Designing an antibody Fv against carboxymuconolactone decarboxylase

The antibody covers three parts of this bacterial carboxymuconolactone decarboxylase: a largely helical stretch near the N terminus, a helix bearing basic side chains, and the glutamate-rich C-terminal end. Nothing here is measured, since every structure and every effect on binding is computed.

Target: MFDRFEKGLEQRKATLGADYVEANLAKADDFNRPFQEAMTEWCWGFGWGDEAIDAPTRSLMNLAMIGALGKMHEWELHCKGALRNGVTKEQIRAACHIVAIYAGVPAGVDCFRSARKVLEEAGEL

Starting design: VH: EVQLVESGGGLVQPGGSLRLSCAASGFKLKFYIISWVRQAPGKGLEWVASIYPVKKKIDYADSVKGRFTISADTSKNTAYLQMNSLRAEDTAVYYCARSEPYFNEIDLWGQGTLVTVSS VL: DIQMTQSPSSLSASVGDRVTITCRASQDIERKLAWYQQKPGKAPKLLIYSASFLQSGVPSRFSGSGSGTDFTLTISSLQPEDFATYYCQQLRIPPYTFGQGTKVEIK

In silico complex, binder last:
Amino acid sequence: MFDRFEKGLEQRKATLGADYVEANLAKADDFNRPFQEAMTEWCWGFGWGDEAIDAPTRSLMNLAMIGALGKMHEWELHCKGALRNGVTKEQIRAACHIVAIYAGVPAGVDCFRSARKVLEEAGEL
Amino acid sequence: EVQLVESGGGLVQPGGSLRLSCAASGFKLKFYIISWVRQAPGKGLEWVASIYPVKKKIDYADSVKGRFTISADTSKNTAYLQMNSLRAEDTAVYYCARSEPYFNEIDLWGQGTLVTVSS
Amino acid sequence: DIQMTQSPSSLSASVGDRVTITCRASQDIERKLAWYQQKPGKAPKLLIYSASFLQSGVPSRFSGSGSGTDFTLTISSLQPEDFATYYCQQLRIPPYTFGQGTKVEIK
């Protein structure tokens, strides 16, 4: 567990993109650095390091939860991360449907709009 | 500043071997796809091989499969192309190239290193 | 393997002309296509990714379109610095093949 931060940083970069993560960490200051470090260690190290759920499945779960919360900037980041982790566009569509069913159609519409943006940029649509 | 620097090109006889190096700076290459792309004199671009170290995924062009080996040493931040059983048609400038995982377009190129295979 | 065919192989045009270069894939590559510019003695440079998205720092006179098998790179008003060879590359299935190139010469 002493290297949980380093394992978390590796997973965060592999999922969200190394350039994006490095830019975020470079912008960290005394106010938010403790949060950035804690998030990297706990979310990405502890959570994503739990092998009971593989990375593609964890990405799909995150898309559903973040979509339900309406956090669409984070949704787009994780949608790109889902693609990096091997999630298909058909699986992303299915996640958007789950959000619509259990969190409401307007939330699902937001997810579909954001999914289209990400998928078009990735050459999938 | 991010960059890729190739080295190891030169003159070699047919049937010979050569190892190219691609040193990355300003980023950790383990998080990217690293490719070799070659260009014969006066000819177009030909993709040769790619490696994504994190996923241990390697792909080769049919023309080099079995003769070339791409590898990466993440502790040295360097990728390699071991070229064996070289032929005259392998004569080219060899570029090292970087791509974001999944997206694959090449967003960073090295300057190239010339490999000449002749008697 | 997916073969990429560019047309034309070369062209001559004047500064200010609209230039269109086409790229055809031998099978469906969705929108997984990139366009590169290469000047003599230099490494290639990315212009367009995912068929139509402009790379950061590339002038807006460059644009791309298409999906499936037929793709187009357009230079809306040719400039002297656009004298180069242009390549498309499919990025759907290894081997990630390039087109043979289109040389643009300025009269």
């Amino acid at each position: 567990m002493f290297d949980r931060f380093e394992k978390g940083l590796e997973q965060r970069k592999a999922t969200l993109g190394a350039d994006y993560v490095e830019a975020n960490l470079a912008k960290a200051d005394d106010f938010n650095r403790p949060f950035q470090e804690a998030m990297t260690e706990w979310c990405w190290g502890f959570g994503w390091g739990d092998e009971a759920i593989d990375a593609p499945t964890r990405s799909l779960m995150n898309l559903a939860m973040i979509g339900a919360l309406g956090k669409m900037h984070e949704w787009e980041l994780h949608c790109k991360g889902a693609l990096r982790n091997g999630v298909t566009k058909e699986q992303i569509r299915a996640a958007c449907h789950i959000v619509a069913i259990y969190a409401g159609v307007p939330a699902g519409v937001d997810c579909f709009r954001s999914a289209r943006k990400v998928l078009e940029e990735a050459g999938e649509l | 500043e991010v960059q890729l620097v190739e080295s190891g090109g030169g003159l070699v006889q047919p049937g010979g071997s050569l190892r190219l190096s691609c040193a990355a700076s300003g980023f950790k290459l383990k998080f990217y796809i690293i490719s070799w792309v070659r260009q014969a004199p006066g000819k177009g671009l030909e993709w040769v091989a790619s490696i994504y170290p994190v996923k241990k995924k390697i792909d080769y062009a049919d023309s080099v499969k079995g003769r070339f080996t791409i590898s990466a040493d993440t502790s040295k931040n360097t990728a390699y192309l071991q070229m064996n059983s070289l032929r005259a048609e392998d004569t080219a400038v060899y570029y090292c190239a970087r791509s974001e995982p999944y997206f694959n377009e090449i967003d960073l190129w090295g300057q190239g290193t010339l490999v000449t295979v002749s008697s | 393997d997916i073969q990429m065919t560019q047309s034309p192989s070369s062209l001559s045009a004047s500064v200010g002309d609209r230039v269109t270069i086409t790229c055809r894939a031998s099978q469906d590559i969705e929108r997984k296509l990139a366009w590169y510019q290469q000047k003599p003695g230099k490494a290639p440079k990315l212009l367009i990714y995912s068929a139509s998205f402009l790379q950061s720092g590339v002038p807006s006179r460059f644009s791309g379109s298409g999906s499936g098998t037929d793709f187009t790179l357009t230079i809306s008003s040719l400039q002297p610095e656009d004298f180069a060879t242009y390549y498309c590359q499919q990025l759907r299935i290894p081997p990630y093949t390039f087109g043979q190139g289109t040389k643009v010469e300025i009269k």

Numbering runs sequentially along each chain. Antibody residues are marked heavy or light, and the starting design is our first lead.

Does valine in place of heavy Tyr102, with tyrosine in place of heavy Phe103, improve binding, or is it a liability? Prediction: it improves binding, and this candidate becomes the current lead. Both changes sit in CDR-H3. Valine still rests against target Leu83 and Arg84 but gives up a hydrogen bond to target Glu124. The new tyrosine touches target Glu121 as well as Ala122. Neither change can take the credit alone.

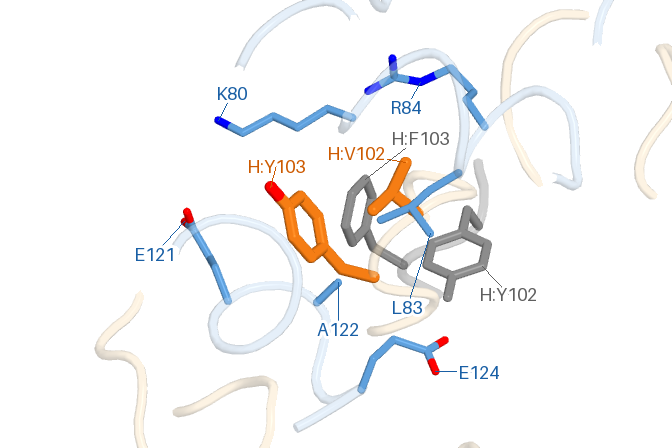
Heavy Val102 and Tyr103 near target Leu83, Arg84, Glu121 and Ala122, with old side chains gray, new ones orange and target residues blue. Dashes in these pictures mark polar contacts in a single prediction; the text counts only contacts that most of the models share.

Would asparagine in place of both heavy Phe31 and light Lys32, with glutamate in place of heavy Tyr103, compromise the antibody's hold? Prediction: yes, severely. No reliable pose emerges. Plausibly, the changes sacrifice ring packing and a salt bridge to target Glu124 while bringing an acid toward target Glu121.

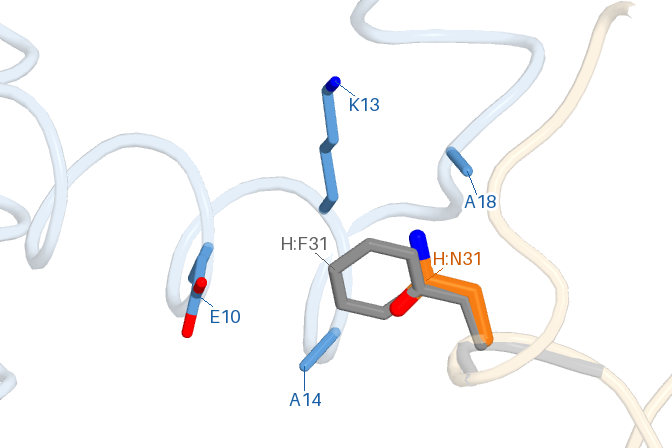
Asparagine in place of heavy Phe31, overlaid on the lead's pose near target Glu10, Lys13, Ala14 and Ala18.

How should we rank tyrosine in place of both heavy Val102 and light Phe53, with leucine in place of light Glu30? Prediction: above the current lead, so all three changes carry forward. Restored heavy Tyr102 now lies against target Lys80, Leu83, Arg84, Val118 and Ala122, hydrogen bonding to the Val118 backbone. In CDR-L1, leucine forfeits a salt bridge to target Lys89 but rests against target Glu124, probably relieving repulsion between two acids. Light Tyr53 keeps the old ring's contacts with target Glu120 and Glu121. Heavy Tyr103 also gains a hydrogen bond to that Glu121.

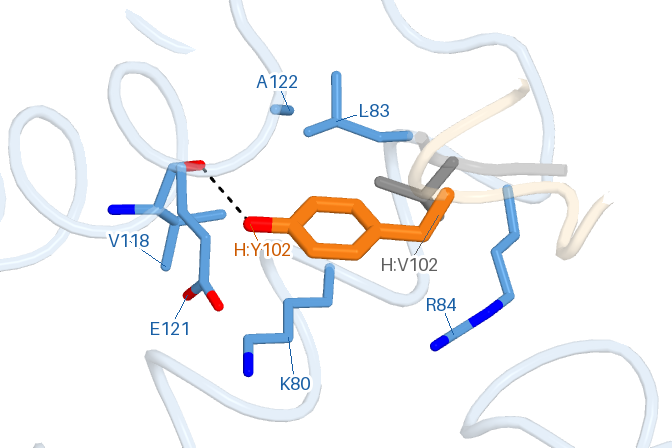
Tyrosine in place of heavy Val102, near target Lys80, Leu83, Arg84, Val118 and Ala122.

Could aspartate in place of heavy Glu100, with leucine in place of heavy Tyr103, weaken the interaction? Prediction: yes, it likely does. The shorter acid preserves the salt bridge to target Arg84. Leucine still touches target Glu121 but has no hydroxyl to bond with it. That may be the cost, although heavy Tyr102 picks up a bond to the same glutamate.

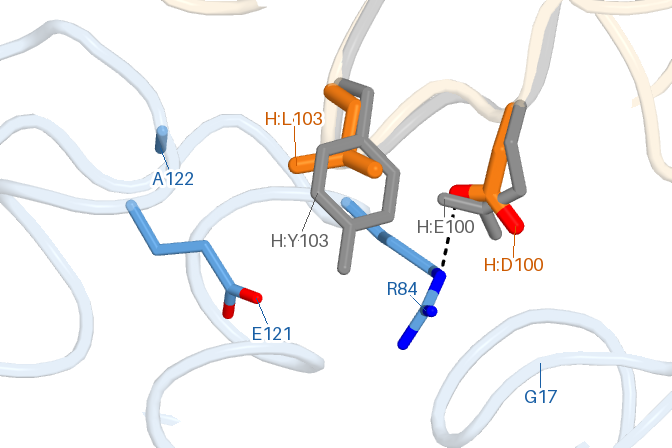
Heavy Asp100 and Leu103 with target Arg84, Glu121 and Ala122.

Does leucine in place of heavy Tyr103, with tyrosine in place of light Pro94, retain, exceed or fall short of the current lead's binding? Prediction: it falls short. Light position 94, in CDR-L3, makes no lasting contact either way. Leucine shifts from target Glu121 to Ala122, so suspicion again falls on the missing tyrosine.

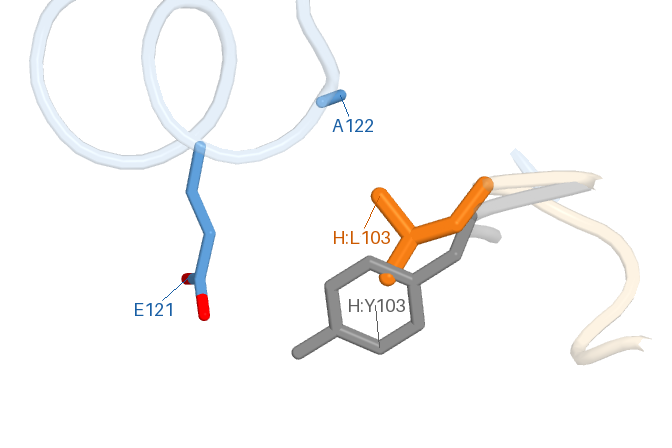
Leucine in place of heavy Tyr103, beside target Glu121 and Ala122.

Is it an improvement or a liability to put glycine in place of heavy Tyr103, arginine in place of light Leu30 and phenylalanine in place of light Arg31? Prediction: a serious liability. The complex cannot be placed with confidence. Glycine removes a ring, and phenylalanine cannot reproduce arginine's side-chain bonds to the backbone of target Glu120 and Leu125; either loss could matter.

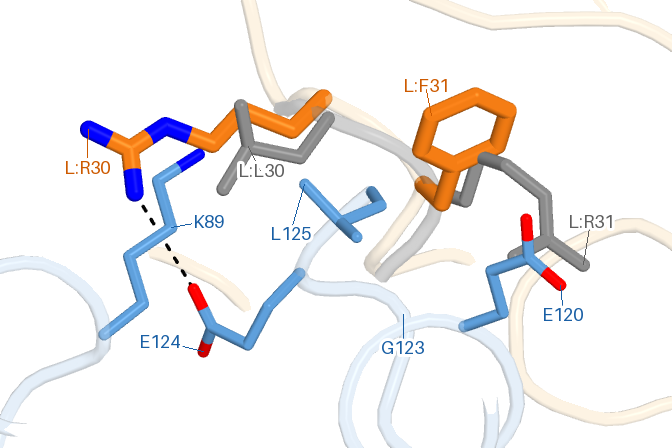
Light Phe31 and Arg30 near target Glu120, Gly123, Glu124 and Leu125.

Would aspartate in place of heavy Tyr52, arginine in place of heavy Lys55 and glycine in place of heavy Pro101 compromise the hold? Prediction: yes, probably. In CDR-H2, arginine trades lysine's hydrogen bond to target Asn85 for one to the target's Leu83 backbone. The replaced tyrosine and proline only graze the target, yet heavy Tyr102 loses target Val118 and Ala122, perhaps because glycine loosens its loop.

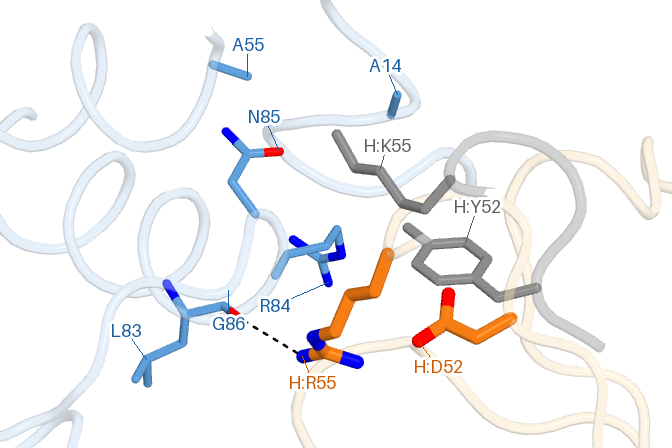
Heavy Arg55 and Asp52 near target Ala14, Leu83, Arg84 and Asn85.

Where does threonine in place of heavy Tyr52, with asparagine in place of light Tyr53, rank? Prediction: far below the current lead. Threonine makes no lasting contact. In CDR-L2, asparagine bonds to the backbone of target Glu121 but gives up the ring's packing, and heavy Tyr102 leaves target Lys80 and Arg84. New hydrogen bonds apparently cannot repay these losses.

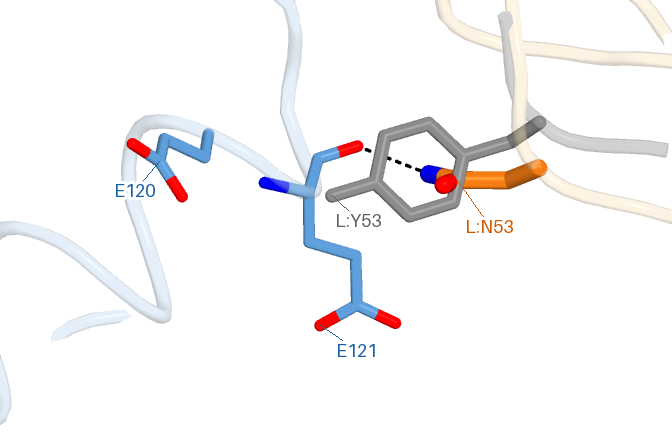
Asparagine in place of light Tyr53, beside target Glu120 and Glu121.

Could arginine in place of heavy Lys55, aspartate in place of heavy Glu100 and leucine in place of heavy Tyr103 weaken the interaction? Prediction: yes, they likely do. The bridge to target Arg84 survives, but arginine and leucine merely touch target Asn85 and Glu121, where their predecessors form hydrogen bonds.

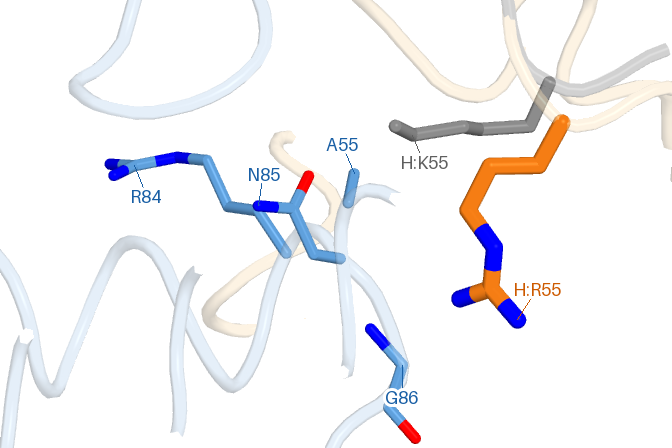
Arginine in place of heavy Lys55, near target Arg84 and Asn85.

With histidine in place of both heavy Phe31 and light Lys32, and lysine in place of heavy Tyr103, does the candidate match, exceed or trail the current lead? Prediction: it trails badly. Heavy His31 loses target Ala18, and light His32 hydrogen bonds to target Glu124 without the salt bridge. Heavy Lys103 hardly reaches target Glu121, suggesting that opposite charge cannot stand in for the ring.

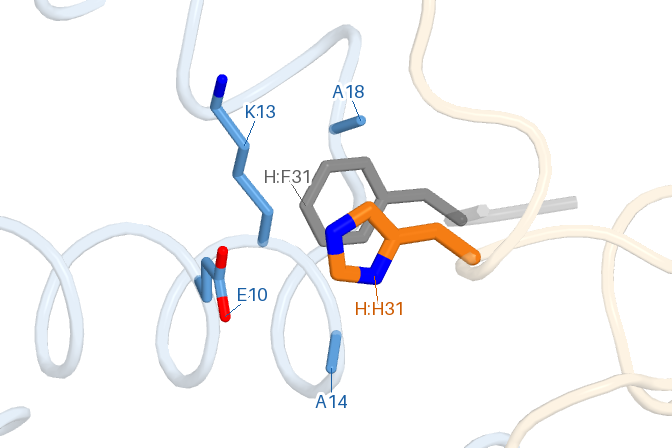
Histidine in place of heavy Phe31, near target Glu10, Lys13, Ala14 and Ala18.

Does leucine in place of heavy Phe31, with phenylalanine in place of heavy Tyr32, help binding or hurt it? Prediction: it hurts greatly. Both changes lie in CDR-H1. Leucine keeps target Lys13 and Ala14 but loses Glu10 and Ala18. Phenylalanine touches that Ala18 but lacks the hydroxyl that bonds to target Asp19.

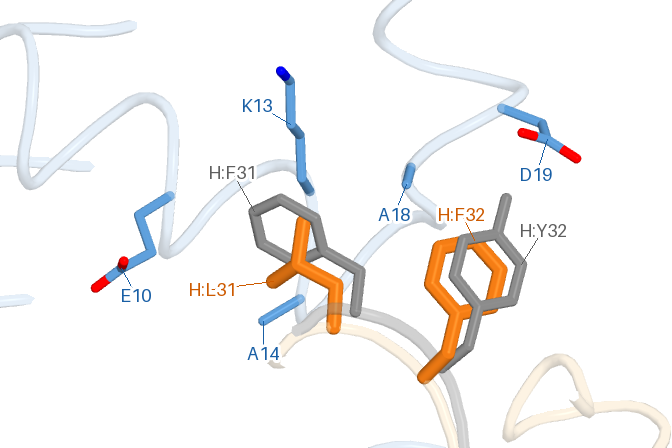
Heavy Leu31 and Phe32 near target Lys13, Ala14, Ala18 and Asp19.

Would glutamate in place of heavy Lys55, histidine in place of light Tyr49 and lysine in place of light Tyr53 loosen the hold? Prediction: yes, greatly. No dependable pose results. Light Tyr49, in the framework, only brushes target Glu121, so likelier causes are losing the hydrogen bond to target Asn85 and the ring against target Glu120 and Glu121.

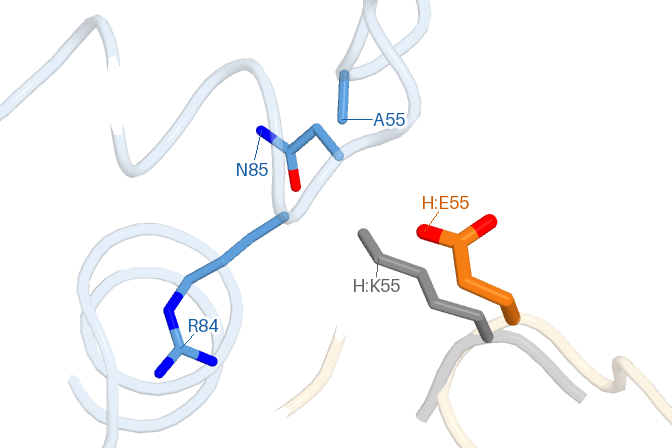
Glutamate in place of heavy Lys55, near target Arg84 and Asn85.

How should alanine in place of heavy Phe31, with leucine in place of heavy Tyr102, be ranked? Prediction: below the current lead. Alanine keeps only a faint touch on target Ala18. Leucine preserves much of tyrosine's packing but loses target Val118, while heavy Tyr103 loses its bond to target Glu121. Both replacements seem too short to do the rings' work.

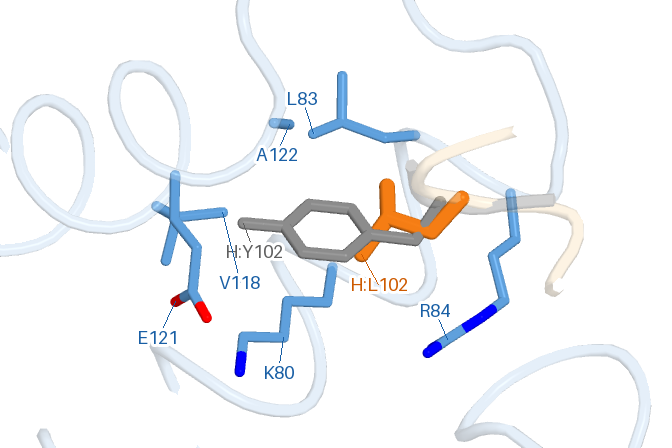
Leucine in place of heavy Tyr102, near target Lys80, Leu83, Arg84 and Val118.

Could histidine in place of heavy Tyr102, with tryptophan in place of light Tyr53, weaken the interaction? Prediction: yes, sharply. Tryptophan keeps target Glu120 and Glu121. Histidine bonds to target Glu124 but rests only on Leu83, and the hydrogen bonds to target Asn85 and from heavy Tyr103 disappear. The smaller, more polar histidine is the likelier cause.

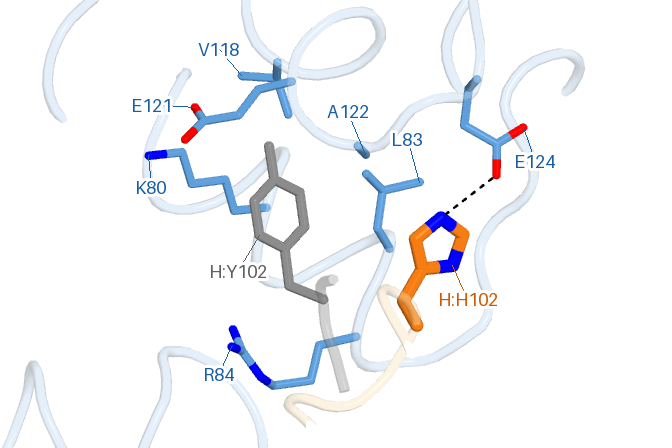
Histidine in place of heavy Tyr102, near target Leu83, Val118 and Glu124.

Does arginine in place of both heavy Tyr102 and light Lys32, with serine in place of light Tyr49, retain, exceed or fall short of the current lead's binding? Prediction: it falls far short. Without a trustworthy pose we can only infer why: heavy Arg102 would bring positive charge beside target Lys80 and Arg84.

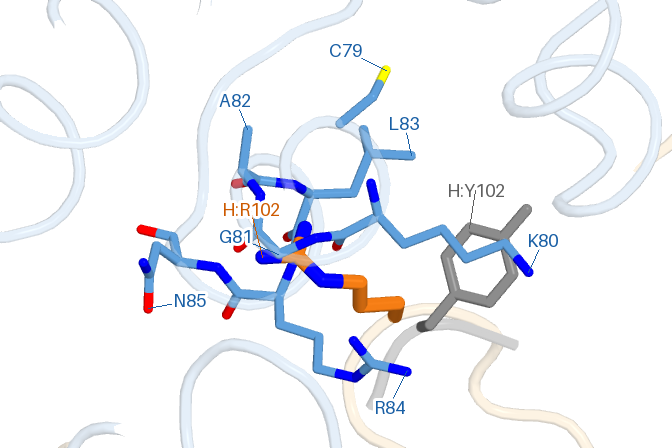
Arginine in place of heavy Tyr102, overlaid on the lead's pose near target Lys80, Leu83 and Arg84.

Is phenylalanine in place of heavy Tyr32, with aspartate in place of light Arg31, an improvement or a liability? Prediction: a major liability. No convincing arrangement appears. Phenylalanine cannot hydrogen bond to target Asp19, and the acidic C-terminal end probably repels aspartate where it accepts hydrogen bonds from arginine.

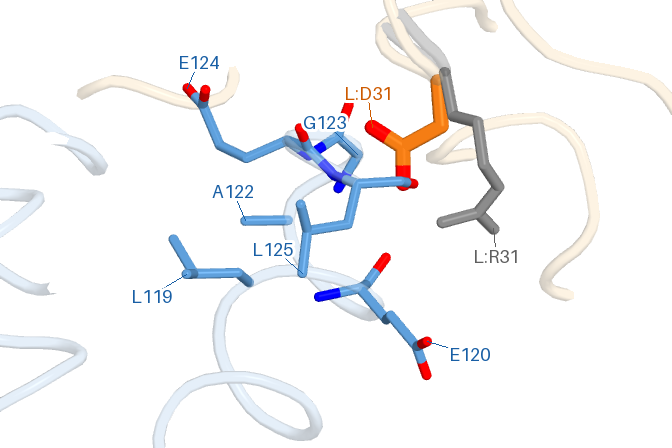
Aspartate in place of light Arg31, overlaid on the lead's pose near target Glu120, Gly123 and Leu125.

Would phenylalanine in place of heavy Tyr32, alanine in place of light Ser50 and lysine in place of light Tyr53 compromise the hold? Prediction: yes, severely. The first two changes remove hydroxyls that bond to target Asp19 and to the backbone of target Glu121 and Gly123. Lysine only skims that Glu121, and heavy Tyr102 loses target Val118.

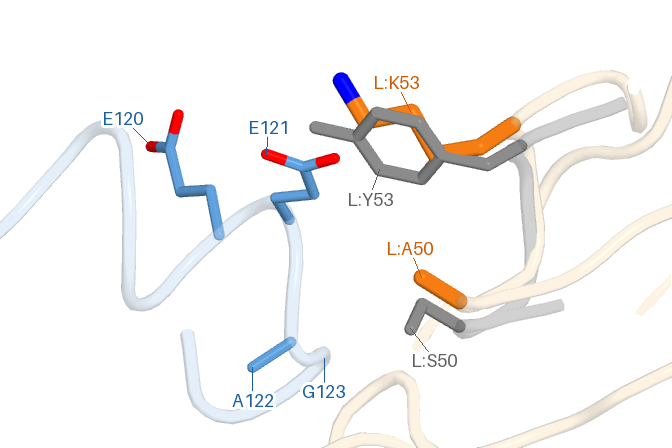
Light Ala50 and Lys53 near target Glu120, Glu121 and Gly123.

The best design is therefore the third candidate, which differs from the start by heavy Tyr103, light Leu30 and light Tyr53. It is predicted to bind far better than the start, with moderate confidence in its interface.

Final design: VH: EVQLVESGGGLVQPGGSLRLSCAASGFKLKFYIISWVRQAPGKGLEWVASIYPVKKKIDYADSVKGRFTISADTSKNTAYLQMNSLRAEDTAVYYCARSEPYYNEIDLWGQGTLVTVSS VL: DIQMTQSPSSLSASVGDRVTITCRASQDILRKLAWYQQKPGKAPKLLIYSASYLQSGVPSRFSGSGSGTDFTLTISSLQPEDFATYYCQQLRIPPYTFGQGTKVEIK

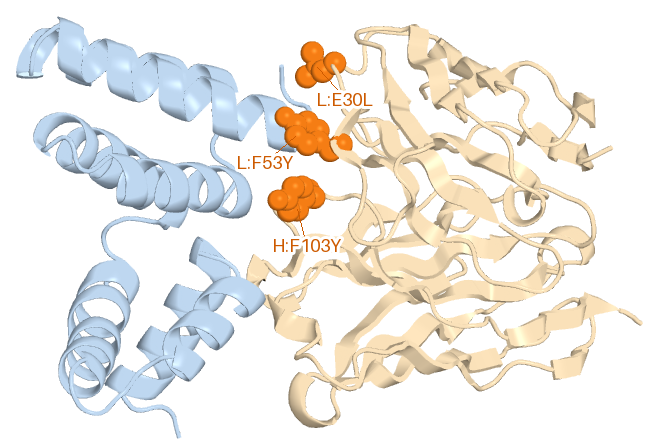
The final complex, with the target pale blue, the antibody pale orange and the changed side chains as orange spheres.

What, then, does this target want? Because the changes come in groups, each position's role is an inference. The predictions favor aromatic rings across the site: heavy Phe31 on the N-terminal stretch, heavy Tyr102 spanning target Leu83 and Val118, and heavy Tyr103 and light Tyr53 against target Glu121. They favor hydrogen bond donors too: heavy Tyr32 for target Asp19, heavy Lys55 for target Asn85, and light Arg31 and Ser50 for the C-terminal backbone. Heavy Lys30, heavy Glu100 and light Lys32 supply opposite charges to target Glu10, Arg84 and Glu124, respectively, while uncharged leucine suits light position 30. The predictions argue against shrinking the rings or exchanging them for charges, removing bonded hydroxyls, and placing acids near the C-terminal glutamates or positive charge at heavy position 102.